User: The target is SpoIIAA-like, from Pontibacter.

Target sequence: MKNIYFKNPFVSLYYDKALKIGGAEWQGELQGAEFREAVLLCLYLIDRFELKGWLGDNRKMKSVAPADLQWSMEVFVPQLVESPLLRLANLPSEHEENRQAIDSMVDKCNGSGQQLAIRNFEEKEEAMAWLQEPWEEEKERSSTQQKASQKNALS

Starting minibinder: GIEAKYRIQTTENVYLEVTLDEKGNVFIESISTGPPSEEPVAAPVIKELIDEIAEVEDPITPETLKKVMEKFAEEYEVEELPV

Co-folded model of the target and the binder:
Amino acid sequence: MKNIYFKNPFVSLYYDKALKIGGAEWQGELQGAEFREAVLLCLYLIDRFELKGWLGDNRKMKSVAPADLQWSMEVFVPQLVESPLLRLANLPSEHEENRQAIDSMVDKCNGSGQQLAIRNFEEKEEAMAWLQEPWEEEKERSSTQQKASQKNALS
Amino acid sequence: GIEAKYRIQTTENVYLEVTLDEKGNVFIESISTGPPSEEPVAAPVIKELIDEIAEVEDPITPETLKKVMEKFAEEYEVEELPV
């Protein structure tokens, strides 16, 4: 499944080229250049390998510093919604402040009108199963040209 | 176990440790030795390293990783570390 890992004391990153799935397992309090570097690498992996699914494992993550949350809202979220990613599964943190920060980013993603589906899971196995679901449901959305023709007929 | 280990100096205050294990997994760690930077200065080097490793046929071996490191030695100070 995995060939390359980026690791530091705060995160482990991985990806699987065949499944088009990657992930990040976070821990501790994240802030500063090292946090932002790890986040930018996540975006790079998604874009470089055209990943369709991403697992954000936040269970051991604590709060995100206010400056870095602001950065994420202004820099990370826009790049994520413009990326090839179609499914993002989160394993929420036990820390309420972290969950609120993640909820803010999810709300901003949803406000963009992009096709990225974001879901929370309590079990890693369920999250991975959802990320691996066949493309048929997403390919059904690609037939939007037919649906758009039907909507045009309604006017 | 560890099969190979390298250090790549990216800036005067940041270096990368690159480790290859017996299963062919590559681990990259960014290490700061100076004042905090406002920018993620190691990210460009890490991206290029990921690209070069991704083009290598699986499994990655000490020999194929060494060839990748030789390419990086043209632009960066690269040191092979004892394992």
């Amino acid at each position: 499944m995995k060939n390359i890992y980026f690791k530091n004391p705060f995160v482990s990153l991985y990806y699987d080229k065949a499944l088009k799935i990657g992930g990040a397992e976070w821990q501790g309090e994240l802030q500063g250049a090292e946090f932002r570097e790890a986040v930018l690498l996540c975006l790079y992996l998604i874009d470089r390998f055209e990943l369709k699914g991403w697992l954000g494992d936040n269970r051991k993550m604590k709060s995100v510093a206010p400056a870095d949350l602001q950065w994420s809202m202004e820099v990370f979220v826009p790049q994520l919604v413009e990326s090839p990613l179609l499914r993002l599964a989160n394993l929420p943190s036990e820390h309420e402040e972290n969950r609120q920060a993640i909820d803010s980013m999810v709300d901003k993603c949803n406000g963009s009108g992009q096709q990225l589906a974001i879901r929370n899971f309590e079990e890693k196995e369920e999250a991975m199963a959802w990320l691996q679901e066949p493309w048929e449901e997403e390919k059904e959305r690609s037939s939007t040209q037919q649906k758009a023709s039907q909507k045009n007929a309604l006017s | 176990g560890i099969e190979a280990k390298y250090r790549i100096q990216t800036t005067e205050n940041v270096y990368l440790e690159v480790t290859l294990d017996e299963k062919g997994n590559v681990f990259i760690e960014s290490i700061s030795t100076g004042p905090p930077s406002e920018e993620p200065v190691a990210a460009p080097v890490i991206k290029e390293l990921i690209d070069e490793i991704a083009e290598v046929e699986d499994p990655i071996t000490p020999e194929t990783l060494k060839k990748v490191m030789e390419k990086f030695a043209e632009e960066y100070e690269v040191e092979e570390l004892p394992v």

Advisor: All structures and binding effects discussed here come from computation rather than measurement.

User: What does V26W+D51L do to the starting binder?

Advisor: V26, in the binder's third strand, forms backbone hydrogen bonds with target N3 and Y5. D51, in its first helix, hydrogen-bonds to target Y44 and makes a salt bridge with R48. Predicted affinity decreases sharply, and the starting design remains the current lead. No reliable bound arrangement emerges. Leucine cannot replace aspartate's polar contacts, and tryptophan may crowd the strand, but their effects cannot be separated here.

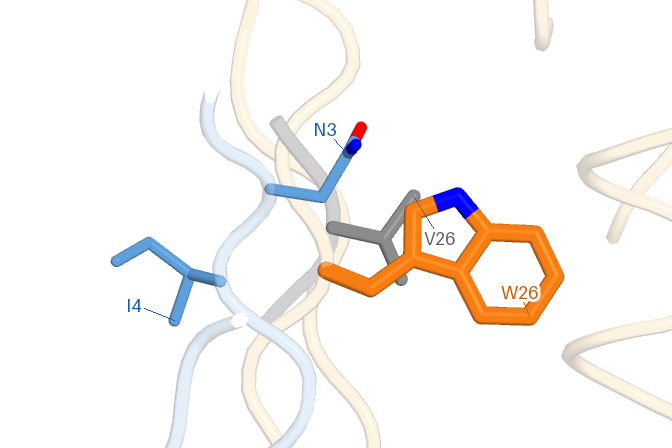
V26W is shown near target N3 and I4, with the old side chain gray, the new one orange and target residues blue. The close-ups each come from a single predicted structure, whose polar contacts are dashed; the text goes by what most predictions agree on, which may be fewer bonds.

User: What about P40F?

Advisor: P40 sits in a binder loop, against target E37 and L40. Predicted binding is about the same, so the mutation is left behind. Phenylalanine touches target R36 and L40, while binder N25 loses contact with target Y5. The larger ring seems to trade contacts without a net benefit.

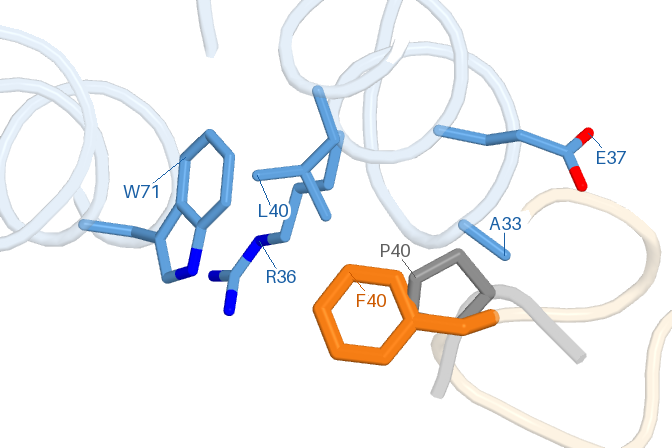
P40F is shown with target A33, R36, E37, L40 and W71.

User: How does A42N fare?

Advisor: A42, in the binder's first helix, hydrogen-bonds through its backbone to target E37. The mutation is predicted to improve binding, and this variant becomes the current lead. Asparagine makes the same backbone bond and nothing new, so the contacts do not explain the gain.

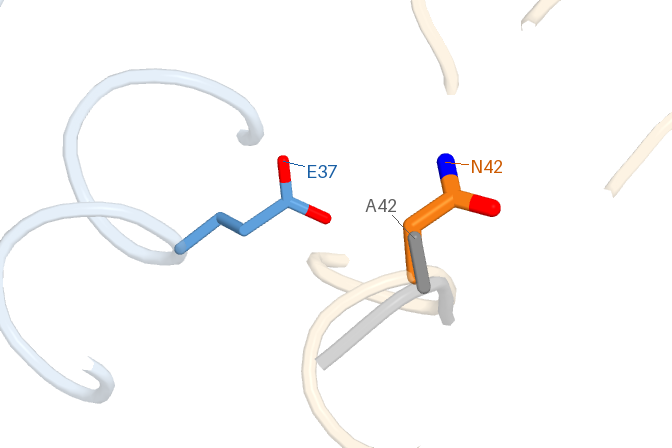
A42N is shown beside target E37.

User: What happens if V56I is added?

Advisor: The backbone of V56, in a binder loop, hydrogen-bonds to target K2. Predicted affinity is essentially unchanged, and valine stays. Isoleucine preserves that bond, although binder D58 loses a salt bridge with target K2. A backbone contact probably depends little on which of these similar side chains is present.

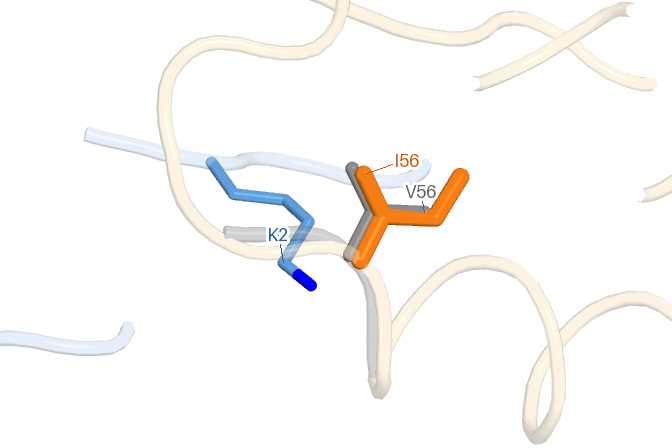
V56I is shown beside target K2.

User: And A54Y?

Advisor: A54, in the binder's first helix, rests against target F49 and makes a backbone hydrogen bond to K2. The variant is predicted to bind about as well as the current lead and is not adopted. Tyrosine keeps those contacts, hydrogen-bonds to target K17 and lies against K17 and R48. Elsewhere, binder I28 gains a contact, but binder N42, I50 and D58 give up contacts with target E37, L45 and K2, respectively. The gains and losses may cancel.

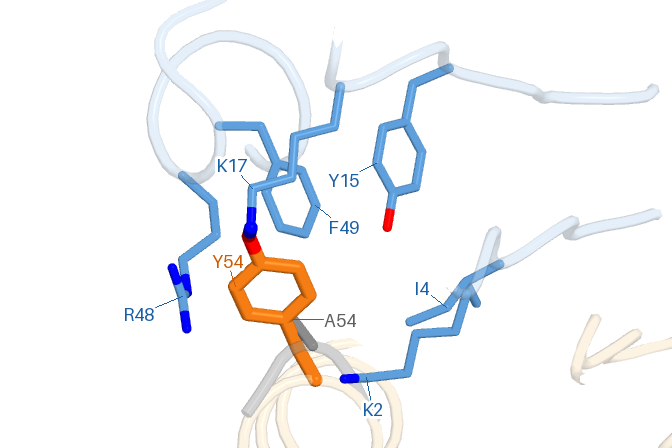
A54Y is shown among target residues including K17, R48 and F49.

User: What is the effect of A43L?

Advisor: A43, in the same helix, offers a backbone hydrogen bond to target E37. Predicted affinity increases, so the current lead now carries A42N+A43L. Leucine retains the bond and nestles against target E37, L40 and L41, while binder D51 gains contact with target Y44. The larger nonpolar side chain likely covers a hydrophobic patch on the target helix that alanine cannot fill.

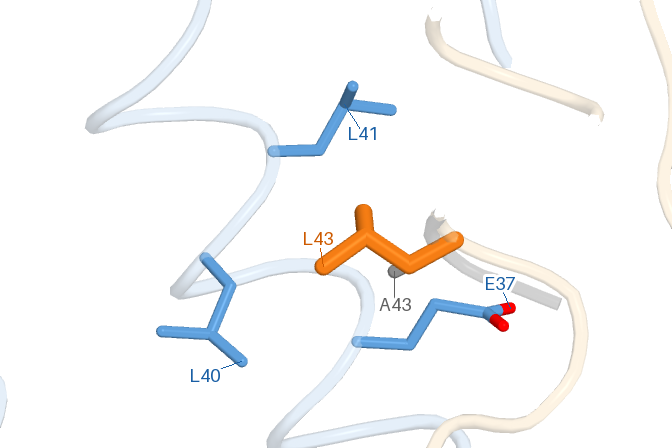
A43L is shown with target E37, L40 and L41.

User: How about G24Y?

Advisor: G24, in the binder's third strand, only grazes target K2. There is no appreciable change in predicted binding, and glycine is retained. Tyrosine merely brushes target K2 and N3, and a hydrogen bond appears elsewhere between binder S32 and target E34. Position 24 seems too peripheral for the ring to bury much surface.

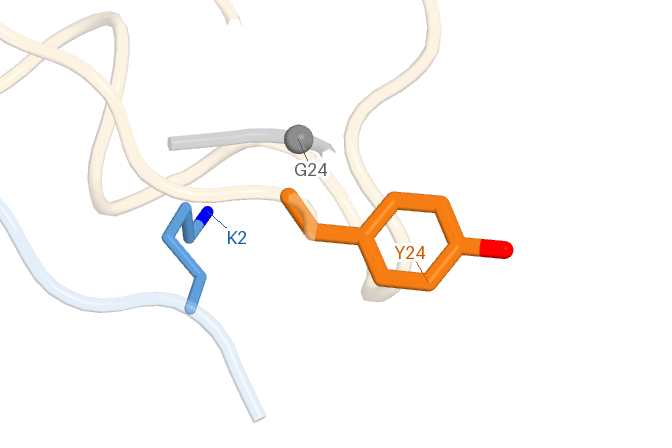
G24Y is shown near target K2.

User: What does L43H do?

Advisor: Binder L43 lies against target E37, L40 and L41, with its backbone bonded to E37. Histidine is predicted to impair binding severely, so leucine stays. The backbone bond and the contacts with target L40 and L41 persist, but the side chain no longer rests on E37. A flat, polar ring probably suits this leucine-lined patch poorly, since touching a hydrophobic surface does not repay the cost of taking polar atoms out of water.

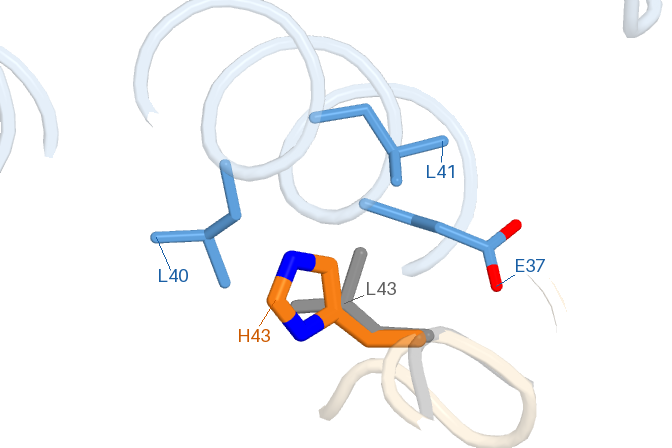
L43H is shown with target E37, L40 and L41.

User: What comes of P40A+A54R?

Advisor: In the current lead, binder P40 touches target E37, and binder A54 touches target F49. Predicted affinity decreases, and neither mutation is kept. Both contacts survive, but the arginine brings positive charge close to target K17 and R48. Repulsion is a plausible cause, though losing proline's rigidity in the loop may also contribute.

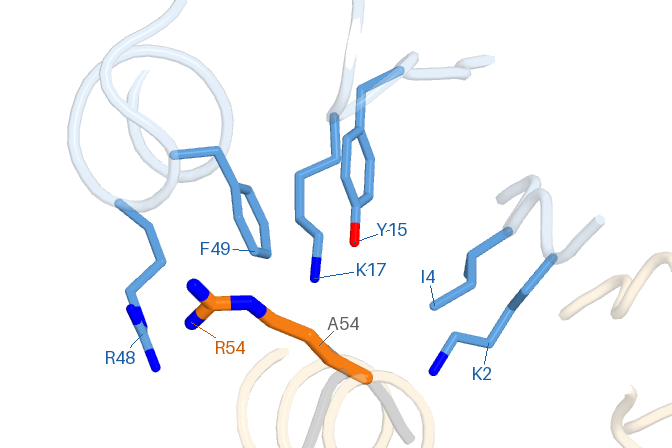
A54R is shown among target residues including K17, R48 and F49.

User: And A54D?

Advisor: The starting point is again binder A54 against target F49. This mutation is predicted to improve binding and joins A42N+A43L in the current lead. Aspartate still touches F49, forms a salt bridge with target K17 and makes a backbone hydrogen bond to K2, although binder E55 loses its salt bridge with target R48. Charge complementarity is the likely reason. It fits the predictions for neutral tyrosine, which brings no gain, and for the variant containing positive arginine, which loses ground.

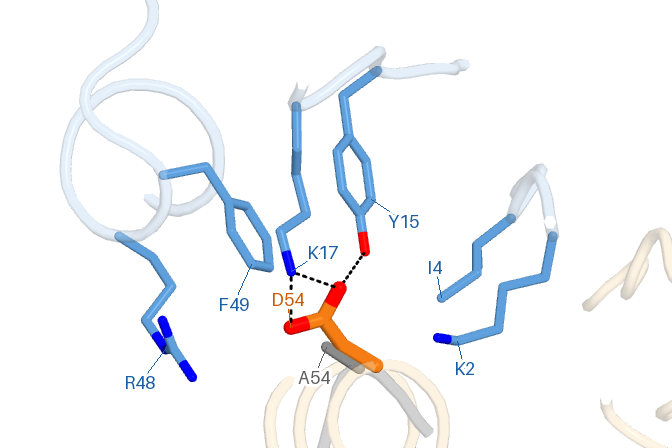
A54D is shown among target residues including K2, K17 and F49.

User: What happens with I28G?

Advisor: I28, in the binder's third strand, pairs its backbone with target Y5 and K7 and sets its side chain against F6. Predicted affinity decreases greatly, leaving the current lead as it is. Glycine keeps the backbone bonds but loses the contact with target F6. Strand pairing alone appears insufficient, and glycine's flexibility may also destabilize the strand.

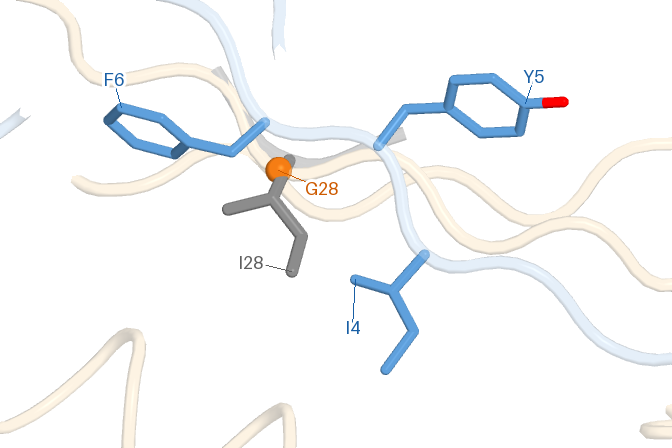
I28G is shown with target I4, Y5 and F6.

User: How does I50K compare with the current lead?

Advisor: I50 projects from the binder's first helix into a cluster of target I4, Y15, L41, L45 and F49. Lysine is predicted to impair binding drastically and is rejected. The variant cannot be placed on the target with confidence, so its contacts are unknown. Burying a charge among these largely nonpolar side chains would probably be very costly.

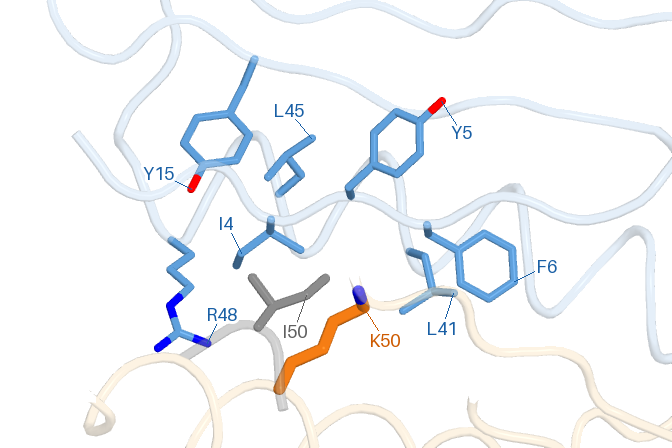
I50K is shown among target residues including I4, Y15, L41 and L45.

User: What about K47E?

Advisor: K47, in the same binder helix, leans on target Y44. Predicted affinity holds roughly steady, and lysine remains. Glutamate also leans on Y44, while binder D58 loses a contact with target K2. Tolerance of the reversed charge suggests that this position works mainly through the side chain's hydrocarbon portion.

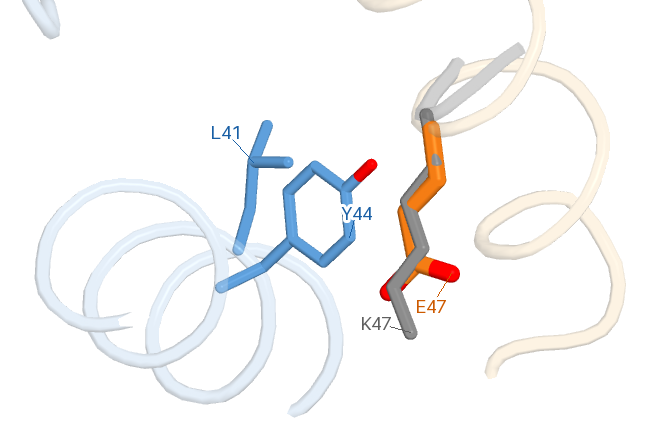
K47E is shown with target L41 and Y44.

User: What does D51P do?

Advisor: Binder D51 hydrogen-bonds to target Y44 and pairs with the charge of R48. A large decrease in affinity is predicted, so aspartate stays. No dependable complex is obtained. Proline cannot make those side-chain bonds and, lacking a backbone amide hydrogen, probably distorts the helix too. The result is consistent with V26W+D51L, although neither variant isolates the value of the polar contacts.

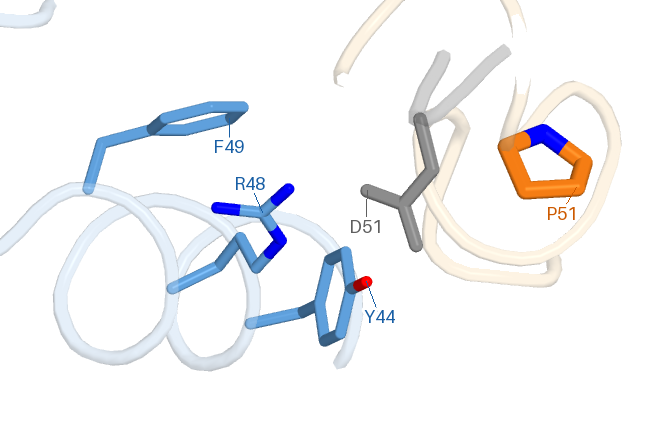
D51P, overlaid on the earlier design's pose, is shown with target Y44, R48 and F49.

User: How does S32R+I53L fare?

Advisor: S32, in the binder's third strand, only skims target E34, while I53, in its first helix, contacts target I4. Predicted affinity increases, and both mutations enter the current lead. Arginine lies along target E34 and forms a salt bridge with it, leucine maintains the I4 contact, and binder N25 gains a hydrogen bond to the backbone of target N3. The salt bridge may help, as may a better fit of leucine, but neither mutation is assessed alone.

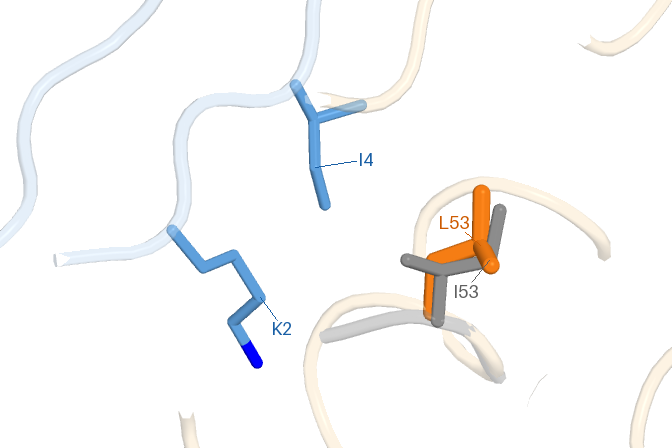
I53L is shown with target K2 and I4.

User: What is the effect of E39Q?

Advisor: E39, in a binder loop, makes only glancing contact with target A33. Predicted binding stays much the same, and the mutation is not carried forward. Glutamine is just as marginal, suggesting that charge matters little here. Binder D54 and V56 lose their backbone bonds to target K2, and binder D58 loses a contact with target M1, apparently at little net cost.

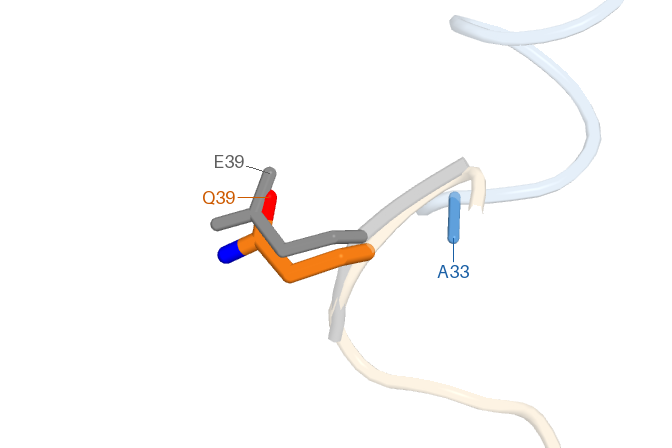
E39Q is shown near target A33.

User: And N25E+L43M?

Advisor: N25, in the binder's third strand, hydrogen-bonds to the backbone and side chain of target N3 and touches Y5. Binder L43 covers target E37, L40 and L41 and bonds to E37 through its backbone. The pair is predicted to impair binding, so the current lead stands. Glutamate keeps the Y5 contact but loses the bonds to target N3. Methionine covers the same patch as leucine without the backbone bond, and binder I50 loses contact with target L41. Either mutation, or both, could be responsible.

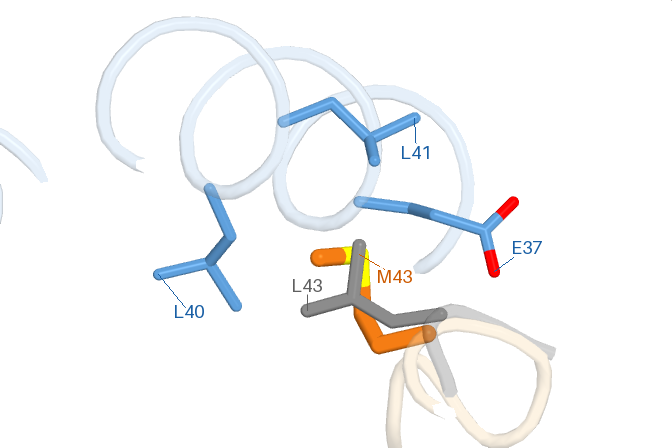
L43M is shown with target E37, L40 and L41.

User: Which design is best overall?

Advisor: It is the variant carrying S32R+A42N+A43L+I53L+A54D. It is predicted to bind far better than the starting design, and its interface is modelled with confidence.

Its sequence is: GIEAKYRIQTTENVYLEVTLDEKGNVFIESIRTGPPSEEPVNLPVIKELIDELDEVEDPITPETLKKVMEKFAEEYEVEELPV

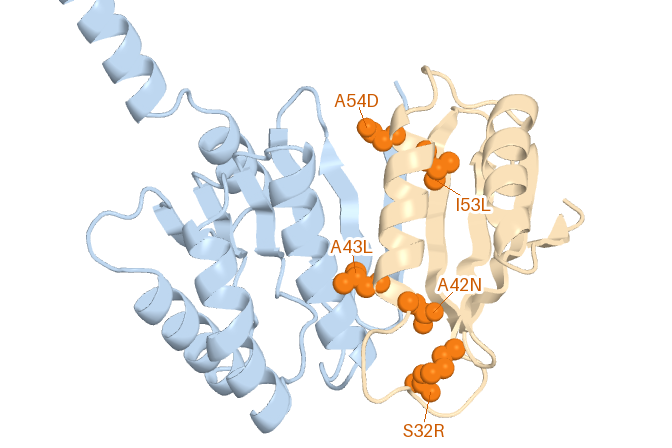
The whole final complex is shown with the target pale blue, the binder pale orange and the side chains that differ from the start as orange spheres.

User: What does this target want from a binder?

Advisor: The predictions favor a strand paired with the target's strand, alongside a helix that covers its hydrophobic surface. Binder V26, I28 and S30 supply backbone bonds along target N3, Y5 and K7, and position 28 does best with a nonpolar side chain against F6. In the binder helix, aliphatic residues are favored: L43 against target L40 and L41, and I50 among target Y15, L41, L45 and F49, with binder I46 and L53 extending the contact.

Around this core, the predictions favor complementary charges, with binder D51 facing target Y44 and R48, and binder D54 facing target K17. Binder R32 opposite target E34 fits the pattern, though its benefit is seen only together with I53L. Asparagine is preferred to alanine at binder position 42, for no evident reason.

They argue against histidine at binder position 43, lysine at 50, glycine at 28, proline at 51 and probably positive charge at 54. Extra bulk at 24, 40 or 56 and altered charge at 39 or 47 bring no predicted gain in the variants tried.